# Notebook: a three-helix face against a venom toxin from Iurida

## The starting design and how it sits

The target is a venom toxin from Iurida, a group of scorpions; the sequence may be one domain of it. The binder is a small protein of 75 residues. Everything below, structures and outcomes alike, was computed by a structural model and not measured, so each effect is a plausible prediction that still awaits a test.

Target sequence: MKYFIVLCLVSVTLAEEKSACQLHRERELAKEAIPGRLVPECEEDGSYKAMQCHSGGSRFCQCWGEDGTILTAPSTRLTACKCIREKATAEERGKHMVGVFVPDCEPDGTYLKKQCWPSTGHCWCADKDGNKVTEPTRSGVQCE

Starting design: MRELREAVRRLPRRGKRRLRRRVKRALRRMIRAVEDGADRESLRIYISMLDQVEDEDLPDLVEAIVEFIRERLLQ

Here is the predicted structure of the unmutated complex.
Amino acid sequence: MKYFIVLCLVSVTLAEEKSACQLHRERELAKEAIPGRLVPECEEDGSYKAMQCHSGGSRFCQCWGEDGTILTAPSTRLTACKCIREKATAEERGKHMVGVFVPDCEPDGTYLKKQCWPSTGHCWCADKDGNKVTEPTRSGVQCE
Amino acid sequence: MRELREAVRRLPRRGKRRLRRRVKRALRRMIRAVEDGADRESLRIYISMLDQVEDEDLPDLVEAIVEFIRERLLQ
């Protein structure tokens, strides 16, 4: 009897718990809508969406990590954040490991066309989403 | 407004640095005079953005600030 009561209390608490992003969004939505306010957008799993934008006529956005860590300065030139997130994650892993692949990103947050992995000596061409469009090779690659 | 963005874009780096300082100072003075707490908060956000944006985004930010002042503080 008491075992099931505790499990029920834990289950109800877990089901009602909101993510850090959801709580952050609620706090900002409770405030008056003003130019420049950033109201975080959340994924369905409760994590932060990668691109977060300030309100107003100007479209200033930033790239954020899944945990809400701010990864870039505000900019009107961002079009994507996937590369920025992958780079940040890889750089963090690189503090504890050698030879980690770290992607190179364009200022707009898309992937550079040429990607290289120094520890293997391999390079390849990537599309804007980071998908390989050529096979990795040590013999050099020219990207369009 | 396009002319304003272009004039800011053409400033050399040292001119952009000076412009950031002057605009921030002006916004801080406005915060002390403006009664509406929501308008003060927007002004604080713009000050923070002036410290963060790259030179390439400064023209768009100055435009946004000028538009805010015209629409909210001069009405």

Two binder helices, the third and fourth, carried most of the modelled interface. On helix 3, Glu41 packed on the target's Ile34 and formed a salt bridge with its Arg37, Ser42 hydrogen-bonded to the backbone of target Pro35, and Ile45 packed on target Gly36. Further along, Met49 lay against target Phe60 and Gln52 against target Pro74. Val53, in the loop that follows, touched both Phe60 and Pro74.

On helix 4, Glu56 packed on target Arg77. Asp57 bound target Ser75, Thr76 and Arg77 through hydrogen bonds and a salt bridge. Asp60 hydrogen-bonded to Thr76 and packed on Phe60, Leu61 also packed on Phe60, and Phe68 covered Pro35. One feature looked unfavorable: binder Asp36 sat near target Glu32, and both are negative.

Each trial was compared with the best design so far. Mutations were carried forward only when the new design was expected to be the stronger binder.

## Across helix 3 and helix 4

Trial 1 combined two mutations, methionine 49 to threonine and aspartate 57 to tyrosine. The result was expected to be a much weaker binder, and the best design so far was unchanged. Met49 had packed on target Phe60, while Asp57 had held Ser75, Thr76 and Arg77. With both replaced, the model gave no reliable placement of the binder. Tyrosine has no negative charge to pair with Arg77, which may have contributed, but the two mutations cannot be separated.

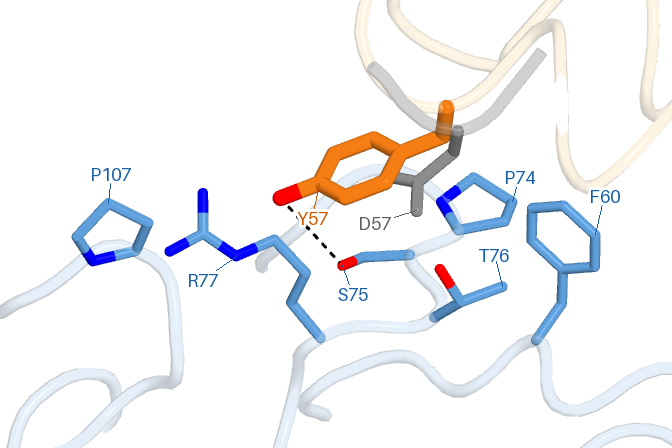
Close-up of aspartate 57 to tyrosine, old side chain gray and new one orange, with target residues including Ser75, Thr76 and Arg77 in blue. Only one of the repeated predictions is pictured each time, with dashes for its possible hydrogen bonds; only those that persist from model to model count as bonds in the text.

Trial 2 changed alanine 38 to tryptophan and isoleucine 45 to histidine, both on helix 3. This design, too, was expected to bind much more weakly and was set aside. Ala38 had made only slight contact with target Glu32 and Ile34, and Ile45 had packed on Gly36. Neither new side chain could be placed with confidence. A likely difficulty is size at position 38 and added polarity at position 45, though the pair leaves their shares unknown.

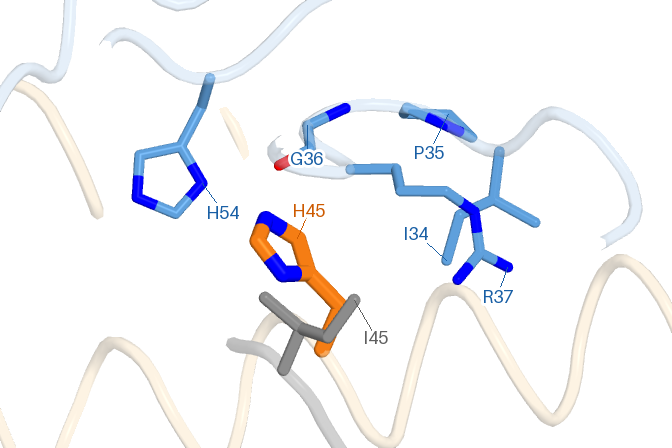
Close-up of isoleucine 45 to histidine, with target residues Ile34, Pro35, Gly36, Arg37 and His54.

Trial 3 placed two tyrosines near target Phe60: valine 53 to tyrosine and leucine 61 to tyrosine. The prediction was again a much weaker binder, so the best design so far stood. Val53 had packed on Phe60 and Pro74, and Leu61 on Phe60. The modelled interface was lost as a dependable arrangement. Two bulkier rings may simply have been too much for the space beside Phe60, although either could be responsible.

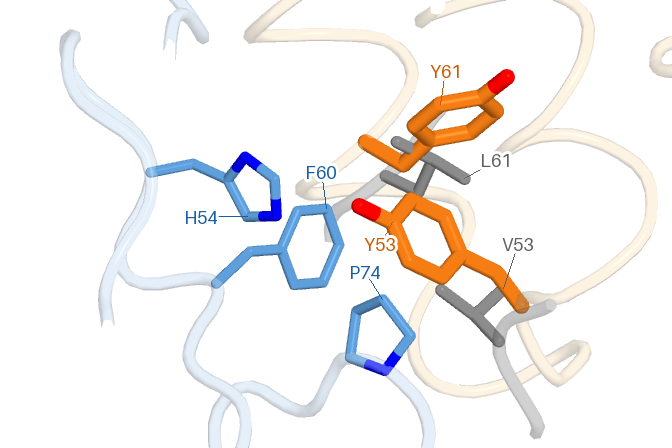
Close-up of valine 53 to tyrosine and leucine 61 to tyrosine, with target residues His54, Phe60 and Pro74.

Trial 4 went smaller on helix 4, with aspartate 60 to threonine and leucine 61 to valine. It was expected to be a much weaker binder and was not kept. Before the change, Asp60 had hydrogen-bonded to target Thr76 and packed on Phe60, which Leu61 also covered. Afterward no trustworthy pose remained from which to read contacts. Losing a charged group and some greasy bulk together could plausibly weaken this patch; which loss mattered more is unclear.

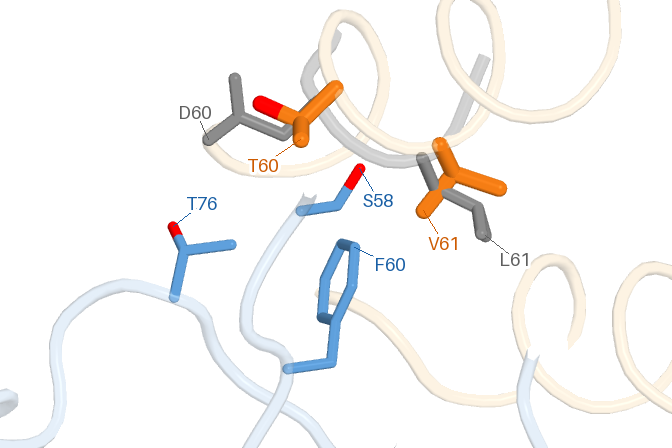
Close-up of aspartate 60 to threonine and leucine 61 to valine, with target residues Ser58, Phe60 and Thr76.

## The arginine 77 side of helix 4

Trial 5 joined glutamate 56 to glutamine with phenylalanine 68 to tryptophan. The outcome was a weaker binder by prediction, though not drastically so, and the starting design remained the best design so far. Gln56 still packed on target Arg77 and Trp68 still packed on target Pro35, while the unchanged Met49 gained contact with His54. Glutamine lacks the negative charge that suits a nearby arginine, which may account for part of the drop. The larger ring at position 68 may also have played a part.

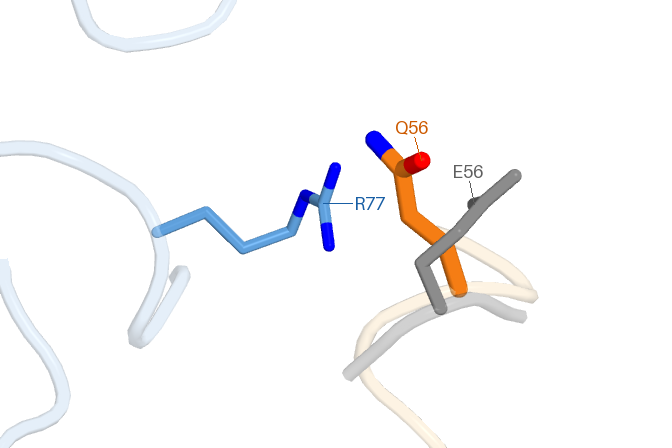
Close-up of glutamate 56 to glutamine beside target Arg77.

Trial 6 was a single mutation, aspartate 57 to asparagine. It was expected to be a weaker binder, and the aspartate was retained. This was an informative comparison because the two side chains are nearly the same size. Asn57 kept the hydrogen bonds to target Ser75 and Thr76, including the one to the Thr76 backbone, and still packed on Ser75. What disappeared was the salt bridge with Arg77. The loss of that charge pairing is the likeliest reason for the decline.

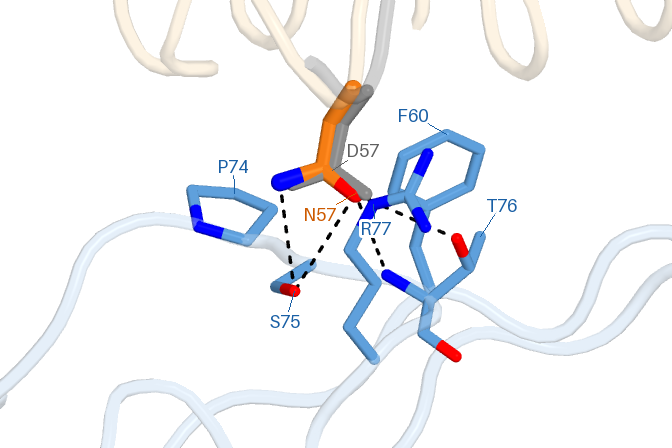
Close-up of aspartate 57 to asparagine, with target residues including Ser75, Thr76 and Arg77.

## Around phenylalanine 60 and serine 58

Trial 7 paired methionine 49 to leucine with alanine 64 to aspartate. The new design was expected to be a weaker binder and was dropped. Met49 had packed on target Phe60; Leu49 instead touched His54 and Pro74. Asp64 gained a salt bridge with target Arg59, where Ala64 had only brushed Ser58. Elsewhere, Ile45 added contacts with Ile34 and Arg37, and the backbone of Asp60 hydrogen-bonded to Arg59, but Asp60 no longer packed on Phe60. The reduced cover over Phe60 may have outweighed the new contacts.

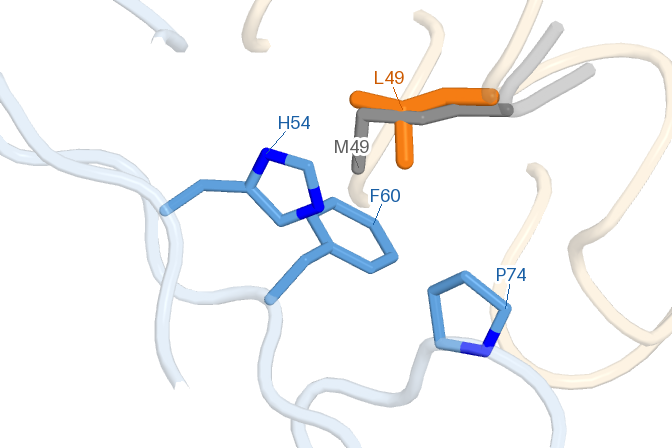
Close-up of methionine 49 to leucine, with target residues His54, Phe60 and Pro74.

Trial 8 made three mutations: alanine 38 to tyrosine, valine 53 to phenylalanine and aspartate 60 to asparagine. A much weaker binder was predicted, and none of the three was carried forward. They replaced a small residue near target Glu32 and Ile34, a compact one against Phe60 and Pro74, and an acid bonded to Thr76. The model could no longer position the binder with confidence. Added bulk at positions 38 and 53 is one possible cause, but nothing here isolates it.

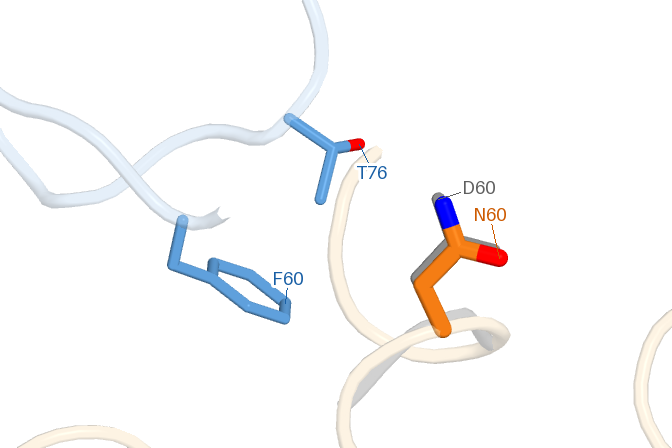
Close-up of aspartate 60 to asparagine, with the variant laid onto the earlier design's pose and target residues Phe60 and Thr76 shown.

Trial 9 also made three: aspartate 60 to threonine, alanine 64 to isoleucine and phenylalanine 68 to tyrosine. The combination was expected to be a weaker binder, so the best design so far held. Thr60 kept its packing on target Phe60 but lost both the packing and the hydrogen bond to Thr76. Ile64 gained contact with Ser58 and Phe60, Tyr68 stayed on Pro35, and Asp57 added packing on Phe60 and Thr76. The missing hydrogen bond may have cost more than the extra packing returned.

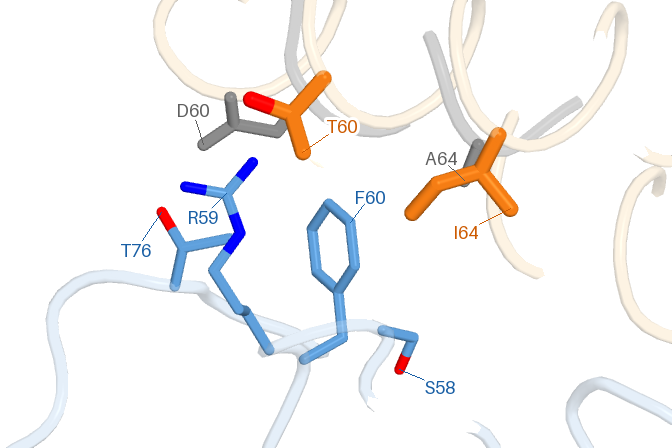
Close-up of aspartate 60 to threonine and alanine 64 to isoleucine, with target residues Ser58, Arg59, Phe60 and Thr76.

## The glutamate 32 end of helix 3

Trial 10 was one mutation, alanine 38 to glycine. It was expected to be a stronger binder and became the best design so far. Both the alanine and the glycine made only marginal contact with target Glu32 and Ile34, so the listed contacts do not explain the gain. Glycine is the smallest residue, and a little extra room near the target may have helped.

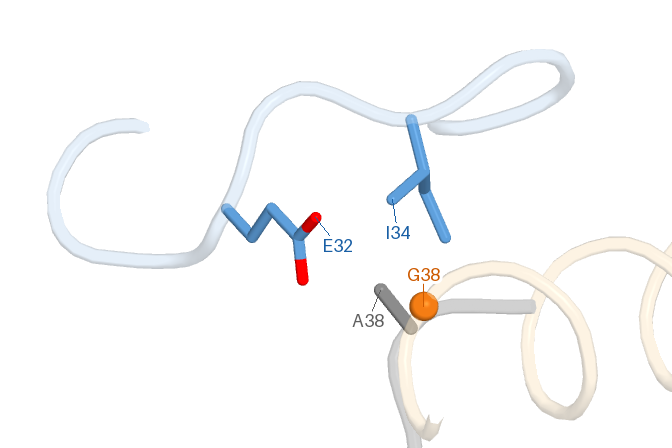
Close-up of alanine 38 to glycine, with target residues Glu32 and Ile34.

Trial 11 started from that glycine design and changed glycine 38 to glutamate, glutamine 52 to histidine and glutamate 56 to aspartate. The trio was expected to be a much weaker binder, and Gly38 stayed. Glu38 packed on target Glu32 and Ile34 but brought a negative charge close to Glu32, while Asp36 moved out of its own clash with that residue. His52 made less contact with Pro74 than Gln52 had, and Asp56, like Glu56 before it, only grazed Arg77. Repulsion between Glu38 and Glu32 probably contributed.

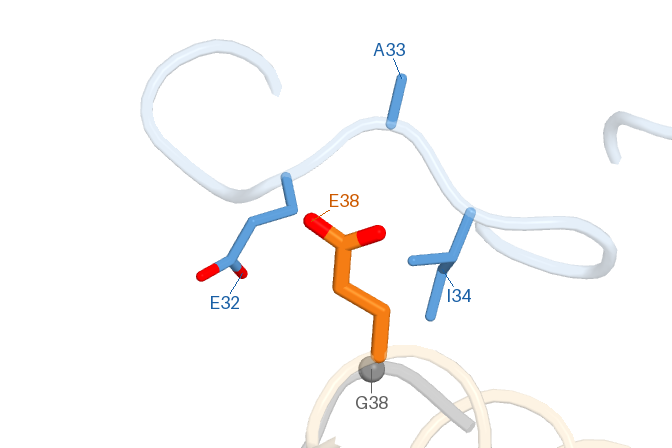
Close-up of glycine 38 to glutamate, with target residues Glu32, Ala33 and Ile34.

## Hydrophobic contacts and their borders

Trial 12 tested methionine 49 to glutamate alone. The outcome was a much weaker binder by prediction, and methionine was kept. Met49 had packed on target Phe60, an aromatic and greasy surface. Once glutamate took its place, the model offered no reliable pose. Because this was the only change, the loss can be assigned to it, most likely because a charged side chain is poorly suited to sitting against Phe60.

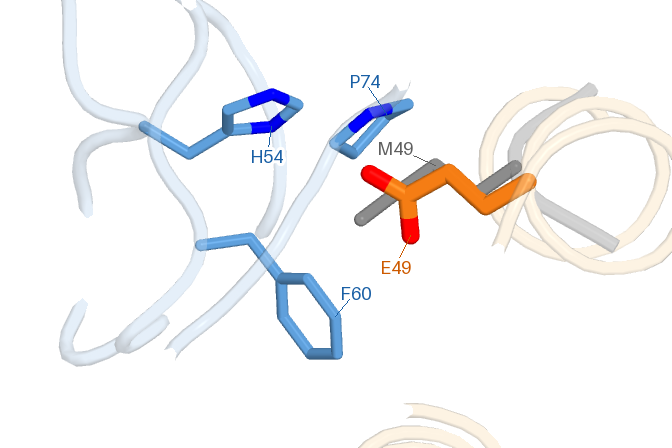
Close-up of methionine 49 to glutamate, with target residues His54, Phe60 and Pro74.

Trial 13 combined glutamate 54 to leucine with alanine 64 to glutamate. It was expected to be a much weaker binder and was not adopted. Both original residues were peripheral: Glu54 lightly touched target Arg77, and Ala64 lightly touched Ser58. The variant had no dependable placement. Removing a negative charge near Arg77 may have hurt, but the slight starting contacts do not fully explain so large a drop.

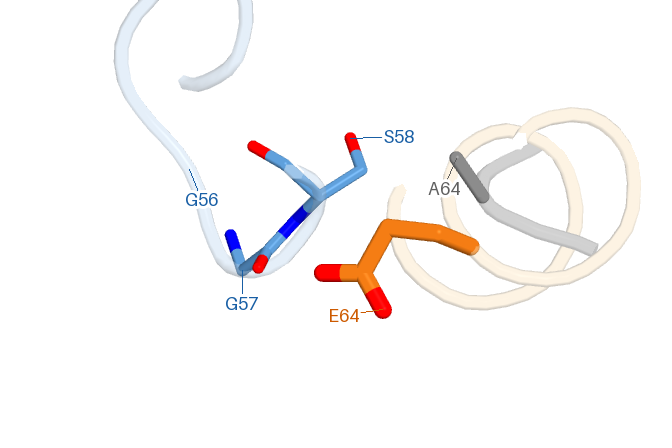
Close-up of alanine 64 to glutamate, with the variant laid onto the earlier design's pose and target residues Gly56, Gly57 and Ser58 shown.

Trial 14 brought glycine 38 to threonine, glutamine 52 to valine and phenylalanine 68 to methionine. The design was expected to be a weaker binder, and the best design so far did not change. On paper it gained contact: Thr38 packed on target Glu32 and Ile34, and Tyr46 and Arg72 both reached Pro35. Val52 and Met68 kept the packing of their predecessors on Pro74 and Pro35, and Asp36 no longer crowded Glu32. Val53, however, lost Phe60, which may be part of the reason.

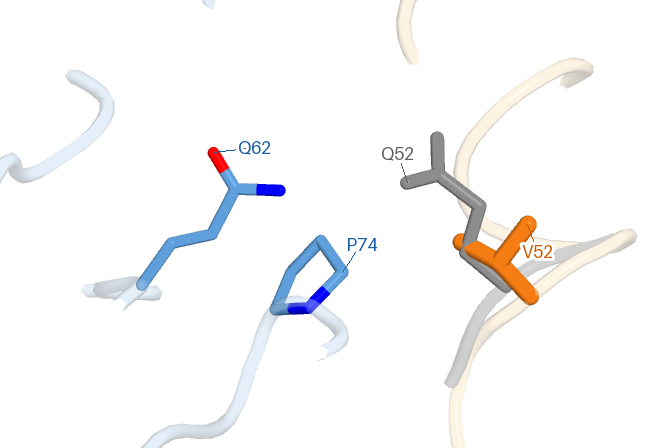
Close-up of glutamine 52 to valine, with target residues Gln62 and Pro74.

Trial 15 introduced glycine 38 to arginine, methionine 49 to lysine and alanine 64 to methionine. A much weaker binder was expected, and all three were discarded. Arg38 might have been thought to suit target Glu32, yet no confident arrangement emerged. Lysine 49 put a charge where Met49 had packed on Phe60, a plausible source of trouble, although the other two mutations may have added to it.

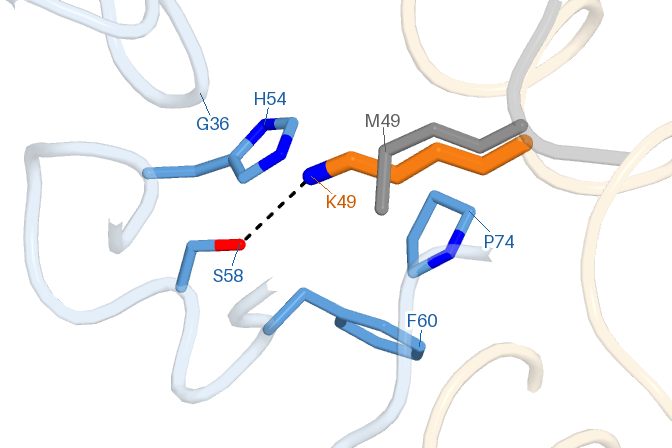
Close-up of methionine 49 to lysine, with target residues including His54, Phe60 and Pro74.

## Helix 2 and helix 4

Trial 16 changed leucine 27 to serine on helix 2 and glutamate 63 to alanine on helix 4. The pair was expected to be a stronger binder and became the best design so far. Neither position had steady contact with the target before or after. Glu56 and Asp57 did pack on target Arg77 in the new model, but how the mutations led to this is not evident, and their separate effects are unknown.

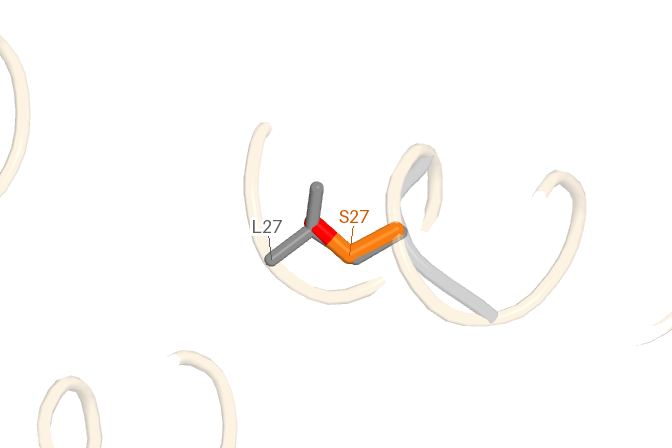
Close-up of leucine 27 to serine, with no target residue near enough to be drawn.

Trial 17 added arginine 22 to alanine on helix 2, plus glutamate 56 to aspartate and leucine 61 to methionine on helix 4. It was expected to be a stronger binder again, and replaced the best design so far. Residue 22 did not touch the target. Asp56 made less contact with target Arg77 than Glu56 had, and Asp57 lost its packing there. Met61 kept Leu61's place on Phe60, and Tyr46 gained Gly36. Flexible, greasy methionine appears compatible with Phe60, but the gain belongs to the three mutations together.

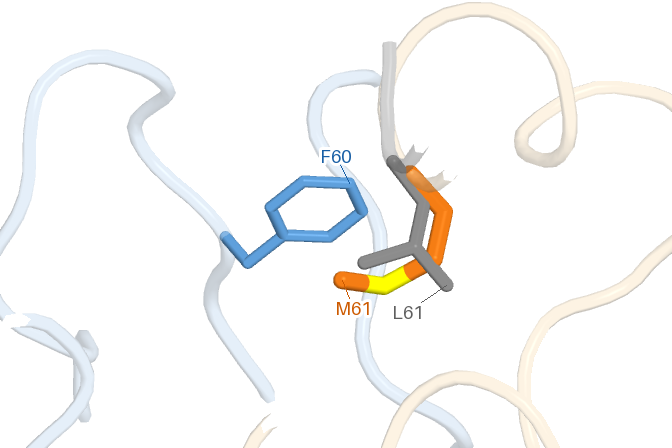
Close-up of leucine 61 to methionine beside target Phe60.

## What this target wants from a binder

The design from trial 17 was the overall best, and was expected to be a much stronger binder than the starting design.

Final design: MRELREAVRRLPRRGKRRLRRAVKRASRRMIRAVEDGGDRESLRIYISMLDQVEDDDLPDMVAAIVEFIRERLLQ

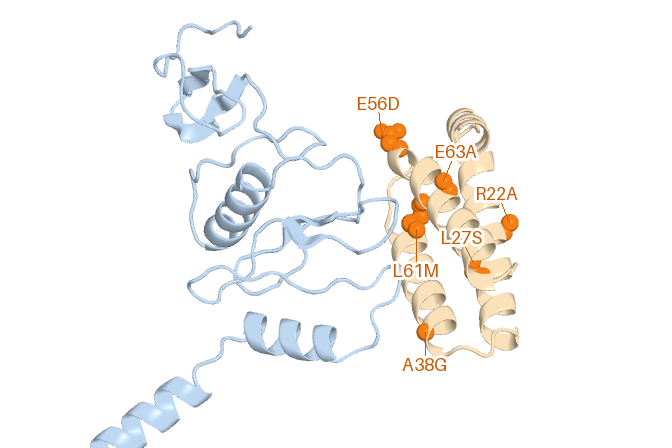
The whole final complex, target pale blue and binder pale orange, with the side chains that differ from the start shown as orange spheres.

The predictions favor a greasy center facing target Phe60 and Pro74, bordered by acids that meet Thr76 and Arg77. Position 49 is the clearest greasy site: glutamate alone was predicted to be very costly, and methionine outlasted every substitute tried. Val53 belongs to the same patch, and both trials that gave it an aromatic ring fared badly, though always with other mutations. Position 61 accepted methionine in the final combination; tyrosine and valine appeared only in losing ones.

Asp57 is best kept as an aspartate, since asparagine preserved its hydrogen bonds yet lost the Arg77 salt bridge and was predicted to bind less well. Asp60 also seems worth keeping for its link to Thr76, but its replacements were never tested alone. At position 56, aspartate appeared in both a losing and a winning set, so no firm rule follows.

Near target Glu32, position 38 favors glycine. Larger side chains there all came in losing combinations, and a negative one adds like charge. Phe68 against Pro35 and Gln52 against Pro74 were never improved on, though again only in mixed trials. Finally, changes away from the contact surface, at positions 22, 27 and 63, accompanied predicted gains that the contacts do not explain, so such positions deserve testing one at a time.